# An SH3 Domain-Containing Protein and a Nanobody: A Study of One Interface

The target is an SH3 domain-containing protein from Cyanobacteriota, and the binder is a nanobody. Residues are numbered sequentially along each chain shown, not by an antibody scheme.

Target sequence: MPPQFPAAVTPPKYPFGTHCRWLLQPHADAGVVIGQVYAPDERDAPTRWSWVYLILLQPSSPSWGWIVADWVDEADLEPLEPSGRLG

Starting nanobody, the first reference: QVQLVESGGGLVQAGGSLRLSCAASGRTVSKLSNGWFRQAPGKEREFVAAITARFSVIYYADSVKGRFTISRDNAKNTVYLQMNSLKPEDTAVYYCAATEGSHALYFEEYYDYWGQGTQVTVSS

Every structure and every outcome described here is computed, not measured at the bench.

## CDR1 and CDR3 around W22, D29 and D70

The first mutant carries two substitutions, S30->Y in CDR1 and A104->K in CDR3. Predicted affinity is essentially unchanged, and the reference stays as it was. In the reference, S30 makes only slight contact with the target's R43, and A104 lies lightly against Q25, D29, S63 and D70. Y30 finds no lasting partner. K104 does: it lies against the target's W22, H27, A28 and D29 and forms a salt bridge with D29. Elsewhere, however, binder K31 loses its salt bridge with target D44, and binder Y106 loses its packing on target I67. These losses may offset the new charge pairing.

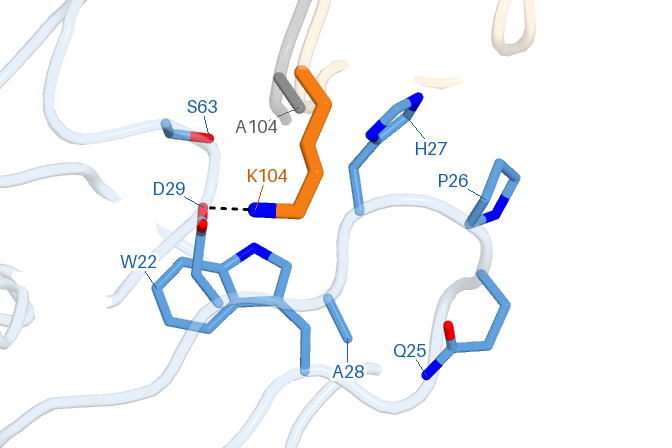
Close-up of A104->K in the nanobody, with the old side chain in gray, the new one in orange and target residues including W22, H27 and D29 in blue. Dashes in these pictures mark polar contacts in a single prediction; the text follows the consensus of the predictions, so the two can differ.

The next mutant combines H103->M and F107->T, both in CDR3. It is expected to be a weaker binder than the reference, and neither change is kept. H103 packs against the target's W22, D29 and D70 and hydrogen-bonds to both aspartates, while F107 rests on P62 and S63. The model does not place either new side chain reliably, so there are no new contacts to compare. Methionine cannot replace histidine's polar hydrogen bonds and threonine lacks an aromatic ring, which may account for the fall, though the two effects cannot be separated.

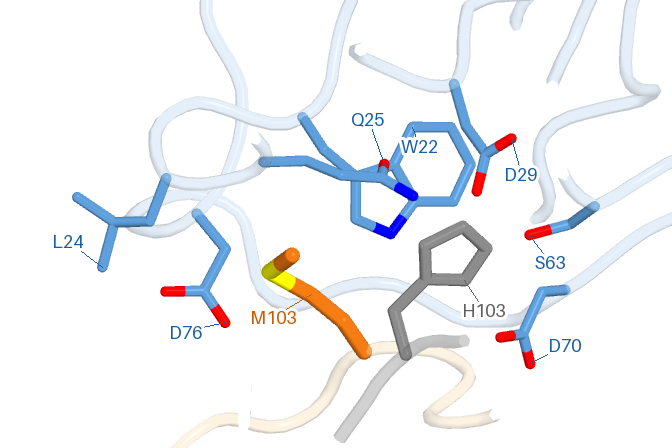
Close-up of H103->M, with target residues W22, D29 and D70 among those drawn.

## CDR2 at D41 and D73, CDR3 at H27

Here the substitutions are A53->R in CDR2 and Y106->F in CDR3. The pair is predicted to stabilize the complex, and this mutant becomes the reference. A53 only grazes the target's R43. R53 forms salt bridges with target D41 and D73 and also packs on R43, despite the like charge there. F106 keeps the contacts of Y106, with S63, W66 and I67. The likeliest source of the gain is the positive charge placed between two acids, although the loss of the tyrosine hydroxyl cannot be ruled out as a contributor.

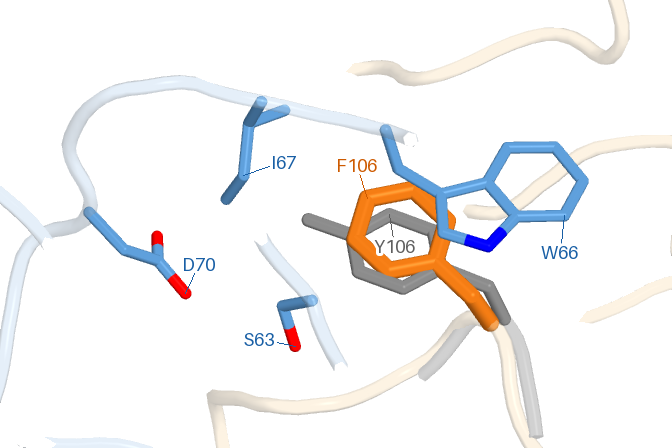
Close-up of Y106->F, with target residues S63, W66 and I67 among those drawn.

The following mutant has R54->F in CDR2 and F107->Y in CDR3. Predicted affinity falls sharply, and the reference is retained. R54 forms salt bridges with the target's D41 and D73, and its side chain hydrogen-bonds to the backbone of P40. F54 can offer only packing, on V52 and D73. Y107 moves from P62 and S63 to H27, and the neighboring binder residue F55 loses its packing on A39 and V52. An uncharged ring cannot pair with the two acids, which probably accounts for much of the damage.

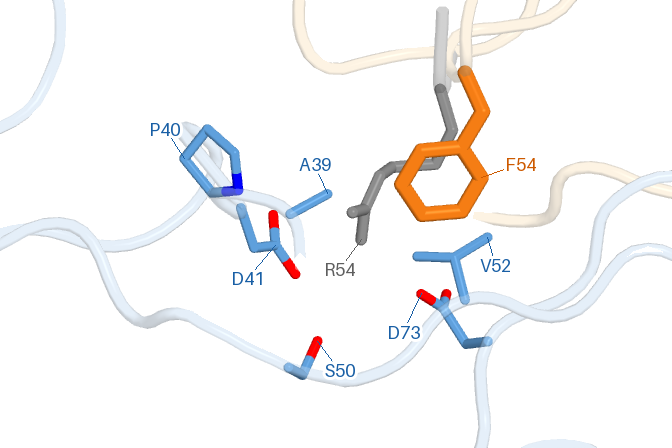
Close-up of R54->F, with target residues P40, D41, V52 and D73 among those drawn.

In the mutant with L105->T and Y110->D, both changes lie in CDR3. Its predicted affinity is higher, and it replaces the reference. L105 has no lasting contact, and T105 gains only a faint one with the target's Q25. At 110 the difference is plainer: Y110 touches Q25 and A28 lightly, whereas D110 packs on Q25 and H27 and hydrogen-bonds to both the side chain and the backbone of H27. A small acidic group seems to suit this polar spot better than a large ring, although the substitution at 105 came with it.

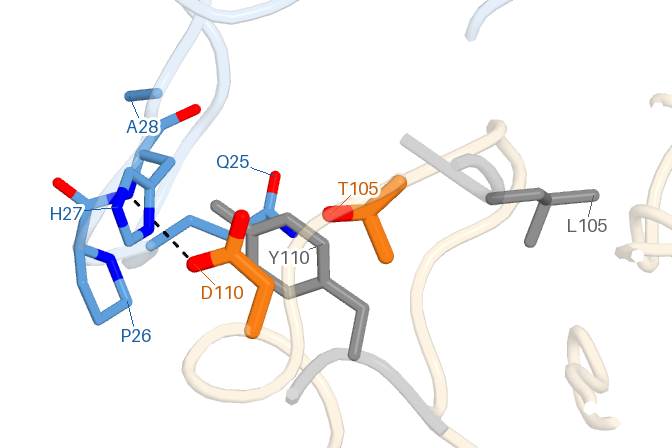
Close-up of Y110->D and L105->T, with target residues Q25, P26, H27 and A28.

Another mutant pairs S30->T in CDR1 with R54->W in CDR2. It is predicted to destabilize the complex, and the reference stands. T30 still packs on the target's R43 and adds a hydrogen bond to it through its own backbone. W54 covers a broad patch, A39, P40, D41, S50 and V52, and hydrogen-bonds to D73, but the arginine's salt bridges with D41 and D73 are gone. Binder F55 also loses its packing on A39 and V52. Extra aromatic surface apparently does not make up for the lost charge pairing.

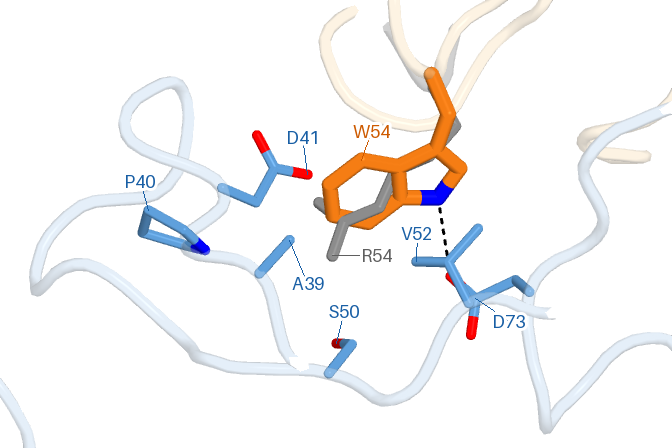
Close-up of R54->W, with target residues A39, D41, V52 and D73 among those drawn.

## CDR3 across W22, W66 and H27

Two CDR3 substitutions, H103->W and F106->L, define this mutant. Predicted affinity is far lower, so neither is adopted. In the current reference H103 hydrogen-bonds to the target's W22 and Q25 and packs on W22, V72 and D76. W103 still packs on W22, Q25 and D76 but makes neither hydrogen bond. L106 keeps only W66, where F106 also covers S63 and I67. Lost polar contacts at one position and a smaller, non-aromatic side chain at the other may both contribute.

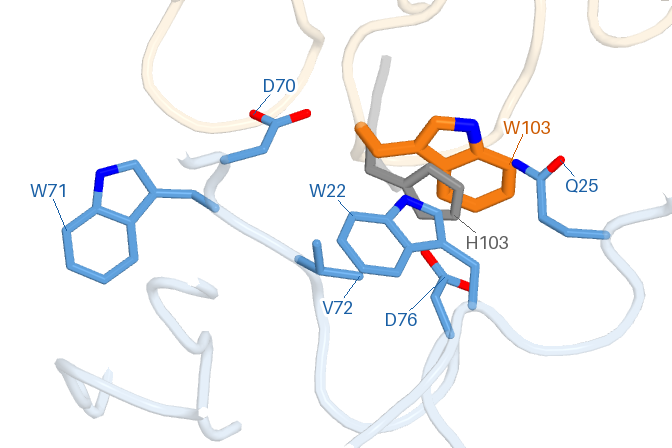
Close-up of H103->W, with target residues W22, Q25, V72 and D76 among those drawn.

K31->R in CDR1 and D110->E in CDR3 come next. The mutant is expected to be a weaker binder, and the reference does not change. R31 gains packing on the target's R43 and a side-chain hydrogen bond to its backbone, contacts that K31 lacks. E110 still packs on Q25 and H27 but loses both hydrogen bonds to H27. The negative charge is the same, so the longer side chain of glutamate may simply fit less well here.

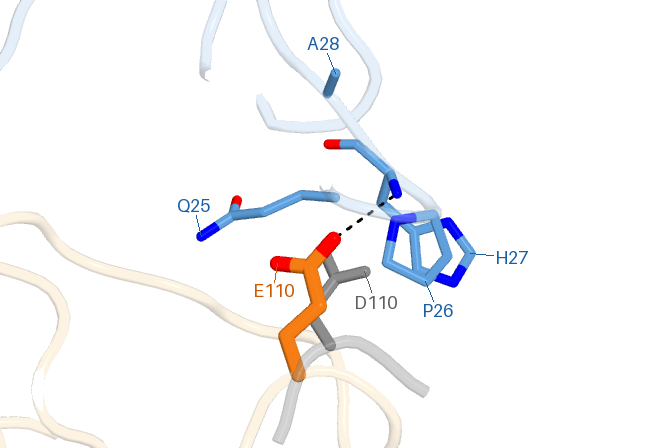
Close-up of D110->E, with target residues Q25, P26, H27 and A28.

## The D73 and R43 edge

This mutant joins R54->G in CDR2 to G101->D in CDR3. It is predicted to destabilize the complex severely, and the reference is kept. G54 has no side chain and makes no lasting contact, so the salt bridges with the target's D41 and D73 disappear, along with hydrogen bonds to S50 and to the backbone of A39 and P40. D101 hydrogen-bonds to Q25 but sits close to D76, another acid. The loss of R54's contacts is the more extensive change, though the repulsion near D76 may add to it.

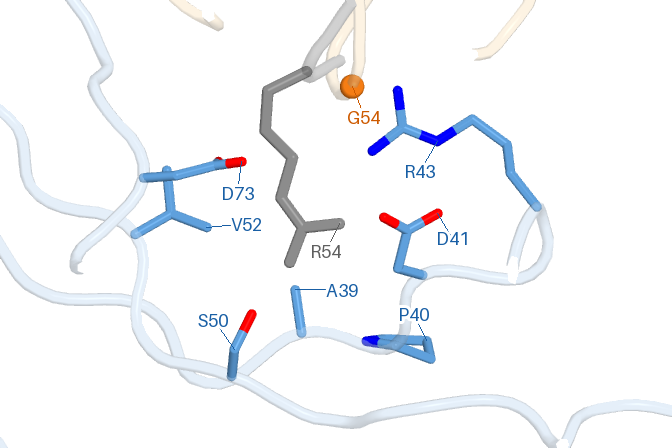
Close-up of R54->G, with target residues A39, D41, S50 and D73 among those drawn.

At the neighboring CDR1 residues, the substitutions are S30->W and K31->S. Predicted affinity rises, and this mutant becomes the reference. S30 packs on the target's R43, while W30 makes only slight contact with E42. K31 lies lightly near D44, while S31 packs on R43. Contacts this modest do not fully explain the gain. One possibility is that removing a positive charge close to R43 eases repulsion.

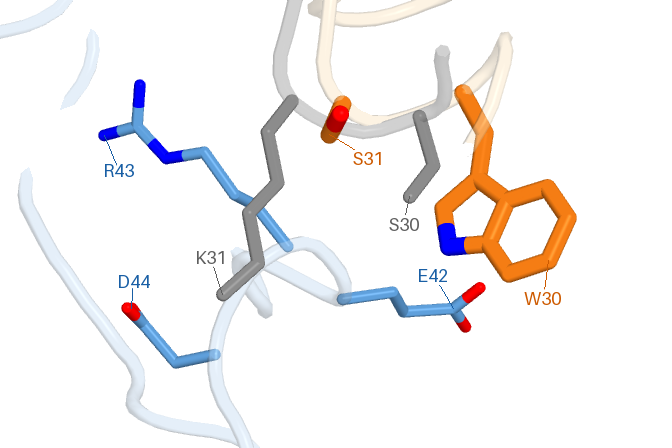
Close-up of K31->S and S30->W, with target residues E42, R43 and D44.

## CDR2 and CDR3 on the hydrophobic surface

R53->Y and F55->Y are both CDR2 changes. Together they lower predicted affinity by a large margin, and the reference remains. Y53 hydrogen-bonds to the target's D41 and packs on R43 but cannot form the salt bridges that R53 has with D41 and D73. Y55 keeps its packing on W71 and loses A39 and V52. Nearby, binder R54 gives up its salt bridge with D41. The loss of charge pairing is a plausible main cause, with the added hydroxyl at 55 a possible second one.

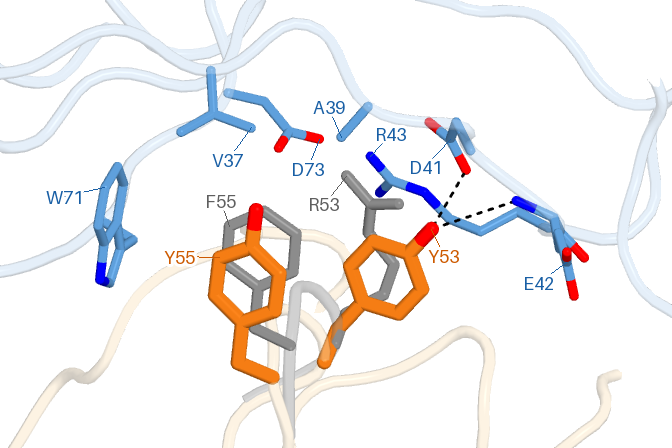
Close-up of R53->Y and F55->Y, with target residues A39, D41, W71 and D73 among those drawn.

R53->Y appears again, now with F106->W in CDR3. Again the mutant is expected to be a much weaker binder, and it is set aside. This time Y53 hydrogen-bonds to the target's R43 and D73 and packs on R43, but both salt bridges are missing. W106 shows the same packing as F106, on S63, W66 and I67. The contacts therefore point toward position 53, without excluding a cost from the bulkier ring at 106.

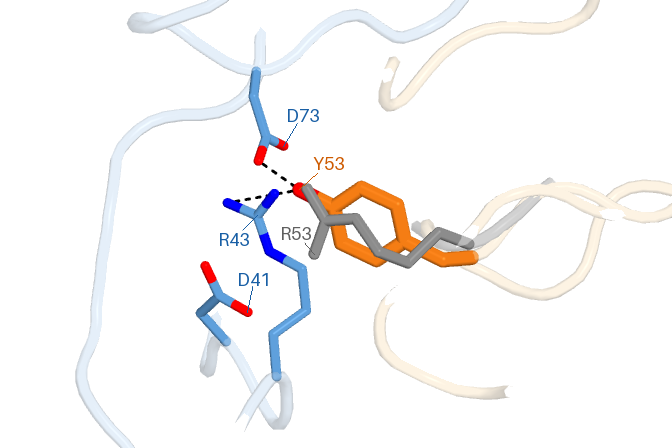
Close-up of R53->Y, with target residues D41, R43 and D73.

A further CDR3 mutant carries F107->D and E109->R. Its predicted affinity is lower, and the reference holds. F107 packs on the target's H27, P62 and S63, whereas D107 makes only faint contact with H27. R109 keeps its packing on H27 and adds a hydrogen bond to it, but no longer reaches P26. Binder D110 also loses its hydrogen bond to the backbone of H27. A small charged group is probably a poor substitute for an aromatic ring against proline.

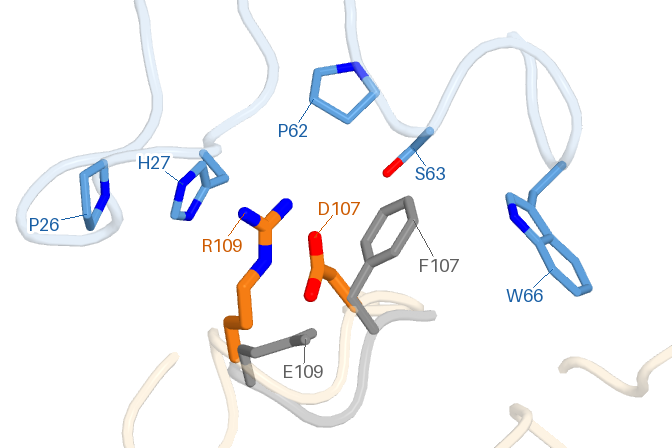
Close-up of F107->D and E109->R, with target residues P26, H27, P62 and S63 among those drawn.

N34->M in CDR1 is combined with A104->I in CDR3. The predicted affinity barely moves, and the reference is not replaced. Neither N34 nor M34 has a lasting contact with the target. At 104 the hydrogen bond to the target's D70 comes from the binder's backbone, so it survives the change of side chain. Binder Y59 loses its own hydrogen bond to D70, apparently at little cost.

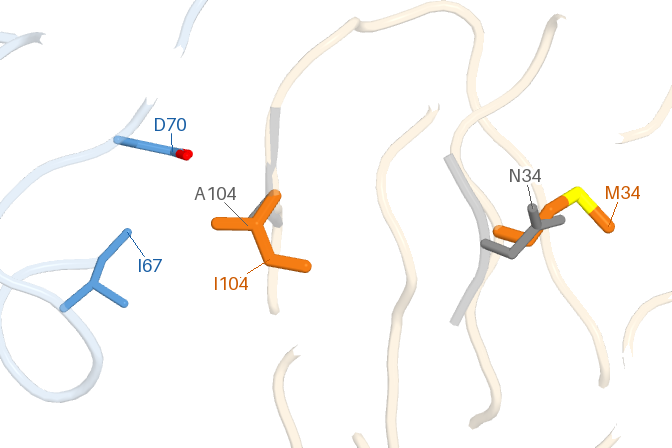
Close-up of A104->I and N34->M, with target residues I67 and D70.

The mutant with F55->L in CDR2 and A104->S in CDR3 is predicted to bind more weakly, and the reference is unchanged. L55 still packs on the target's V52 and W71 but no longer on A39. S104 retains the backbone hydrogen bond to D70 and adds one from its side chain. Since position 104 gains a contact, the smaller, non-aromatic side chain at 55 is the likelier weakness, though the pairing leaves this unproven.

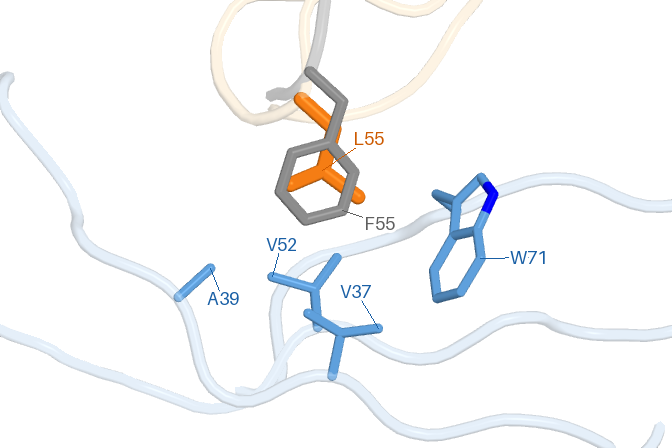
Close-up of F55->L, with target residues A39, V52 and W71 among those drawn.

The last mutant has F55->S in CDR2 and F106->S in CDR3. Predicted affinity drops steeply, and the reference stands. F55 packs on the target's A39, V52 and W71, and F106 on S63, W66 and I67. The model gives no dependable position for either serine. Replacing two aromatic rings with small polar groups probably removes much of the hydrophobic contact, but the two losses cannot be weighed separately.

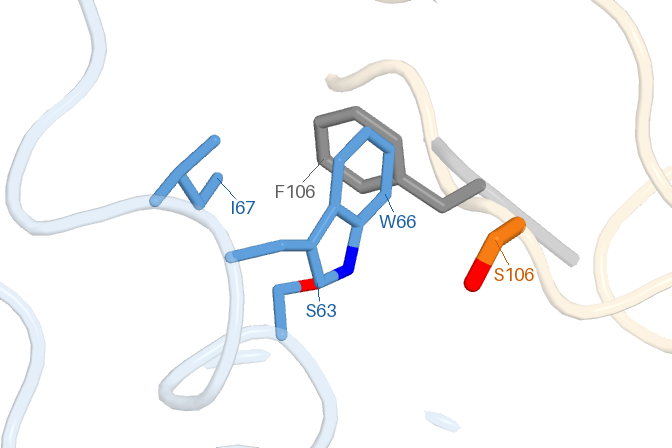
Close-up of F106->S, with target residues S63, W66 and I67.

## The final complex

The best design overall is the mutant that introduced W30 and S31. It also carries R53, T105, F106 and D110, and its predicted affinity is far higher than that of the starting nanobody. The modelled interface is only moderately certain.

Final sequence: QVQLVESGGGLVQAGGSLRLSCAASGRTVWSLSNGWFRQAPGKEREFVAAITRRFSVIYYADSVKGRFTISRDNAKNTVYLQMNSLKPEDTAVYYCAATEGSHATFFEEDYDYWGQGTQVTVSS

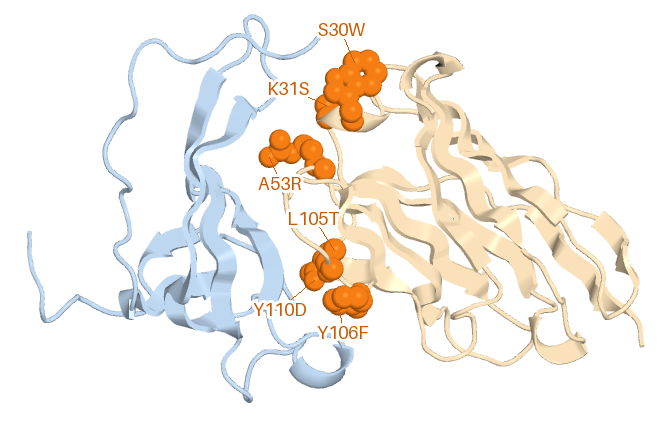
The whole final complex, with the target in pale blue, the binder in pale orange and the side chains that differ from the start as orange spheres.

## What this target wants from a binder

The predictions favor arginine at binder positions 53 and 54, facing the target's D41 and D73. Tyrosine at 53, and phenylalanine, tryptophan or glycine at 54, all appear in weaker mutants, so uncharged replacements are best avoided.

They also favor phenylalanine at 55, against A39, V52 and W71, and at 106, against S63, W66 and I67. Tyrosine, leucine and serine at 55, and leucine, tryptophan and serine at 106, all occur in losing pairs. Phenylalanine at 107, near P62 and S63, follows the same pattern against threonine, tyrosine and aspartate.

Histidine at 103 offers hydrogen bonds beside W22 that methionine and tryptophan do not reproduce. Aspartate at 110 suits H27, whereas glutamate loses the hydrogen bonds. Position 104 looks tolerant, since its backbone can hold D70 with different side chains. Near R43, serine at 31 seems preferable to a positive charge, but the evidence is thin.

Every mutant changed two residues at once, so each of these preferences is an inference from pairs, not an isolated effect.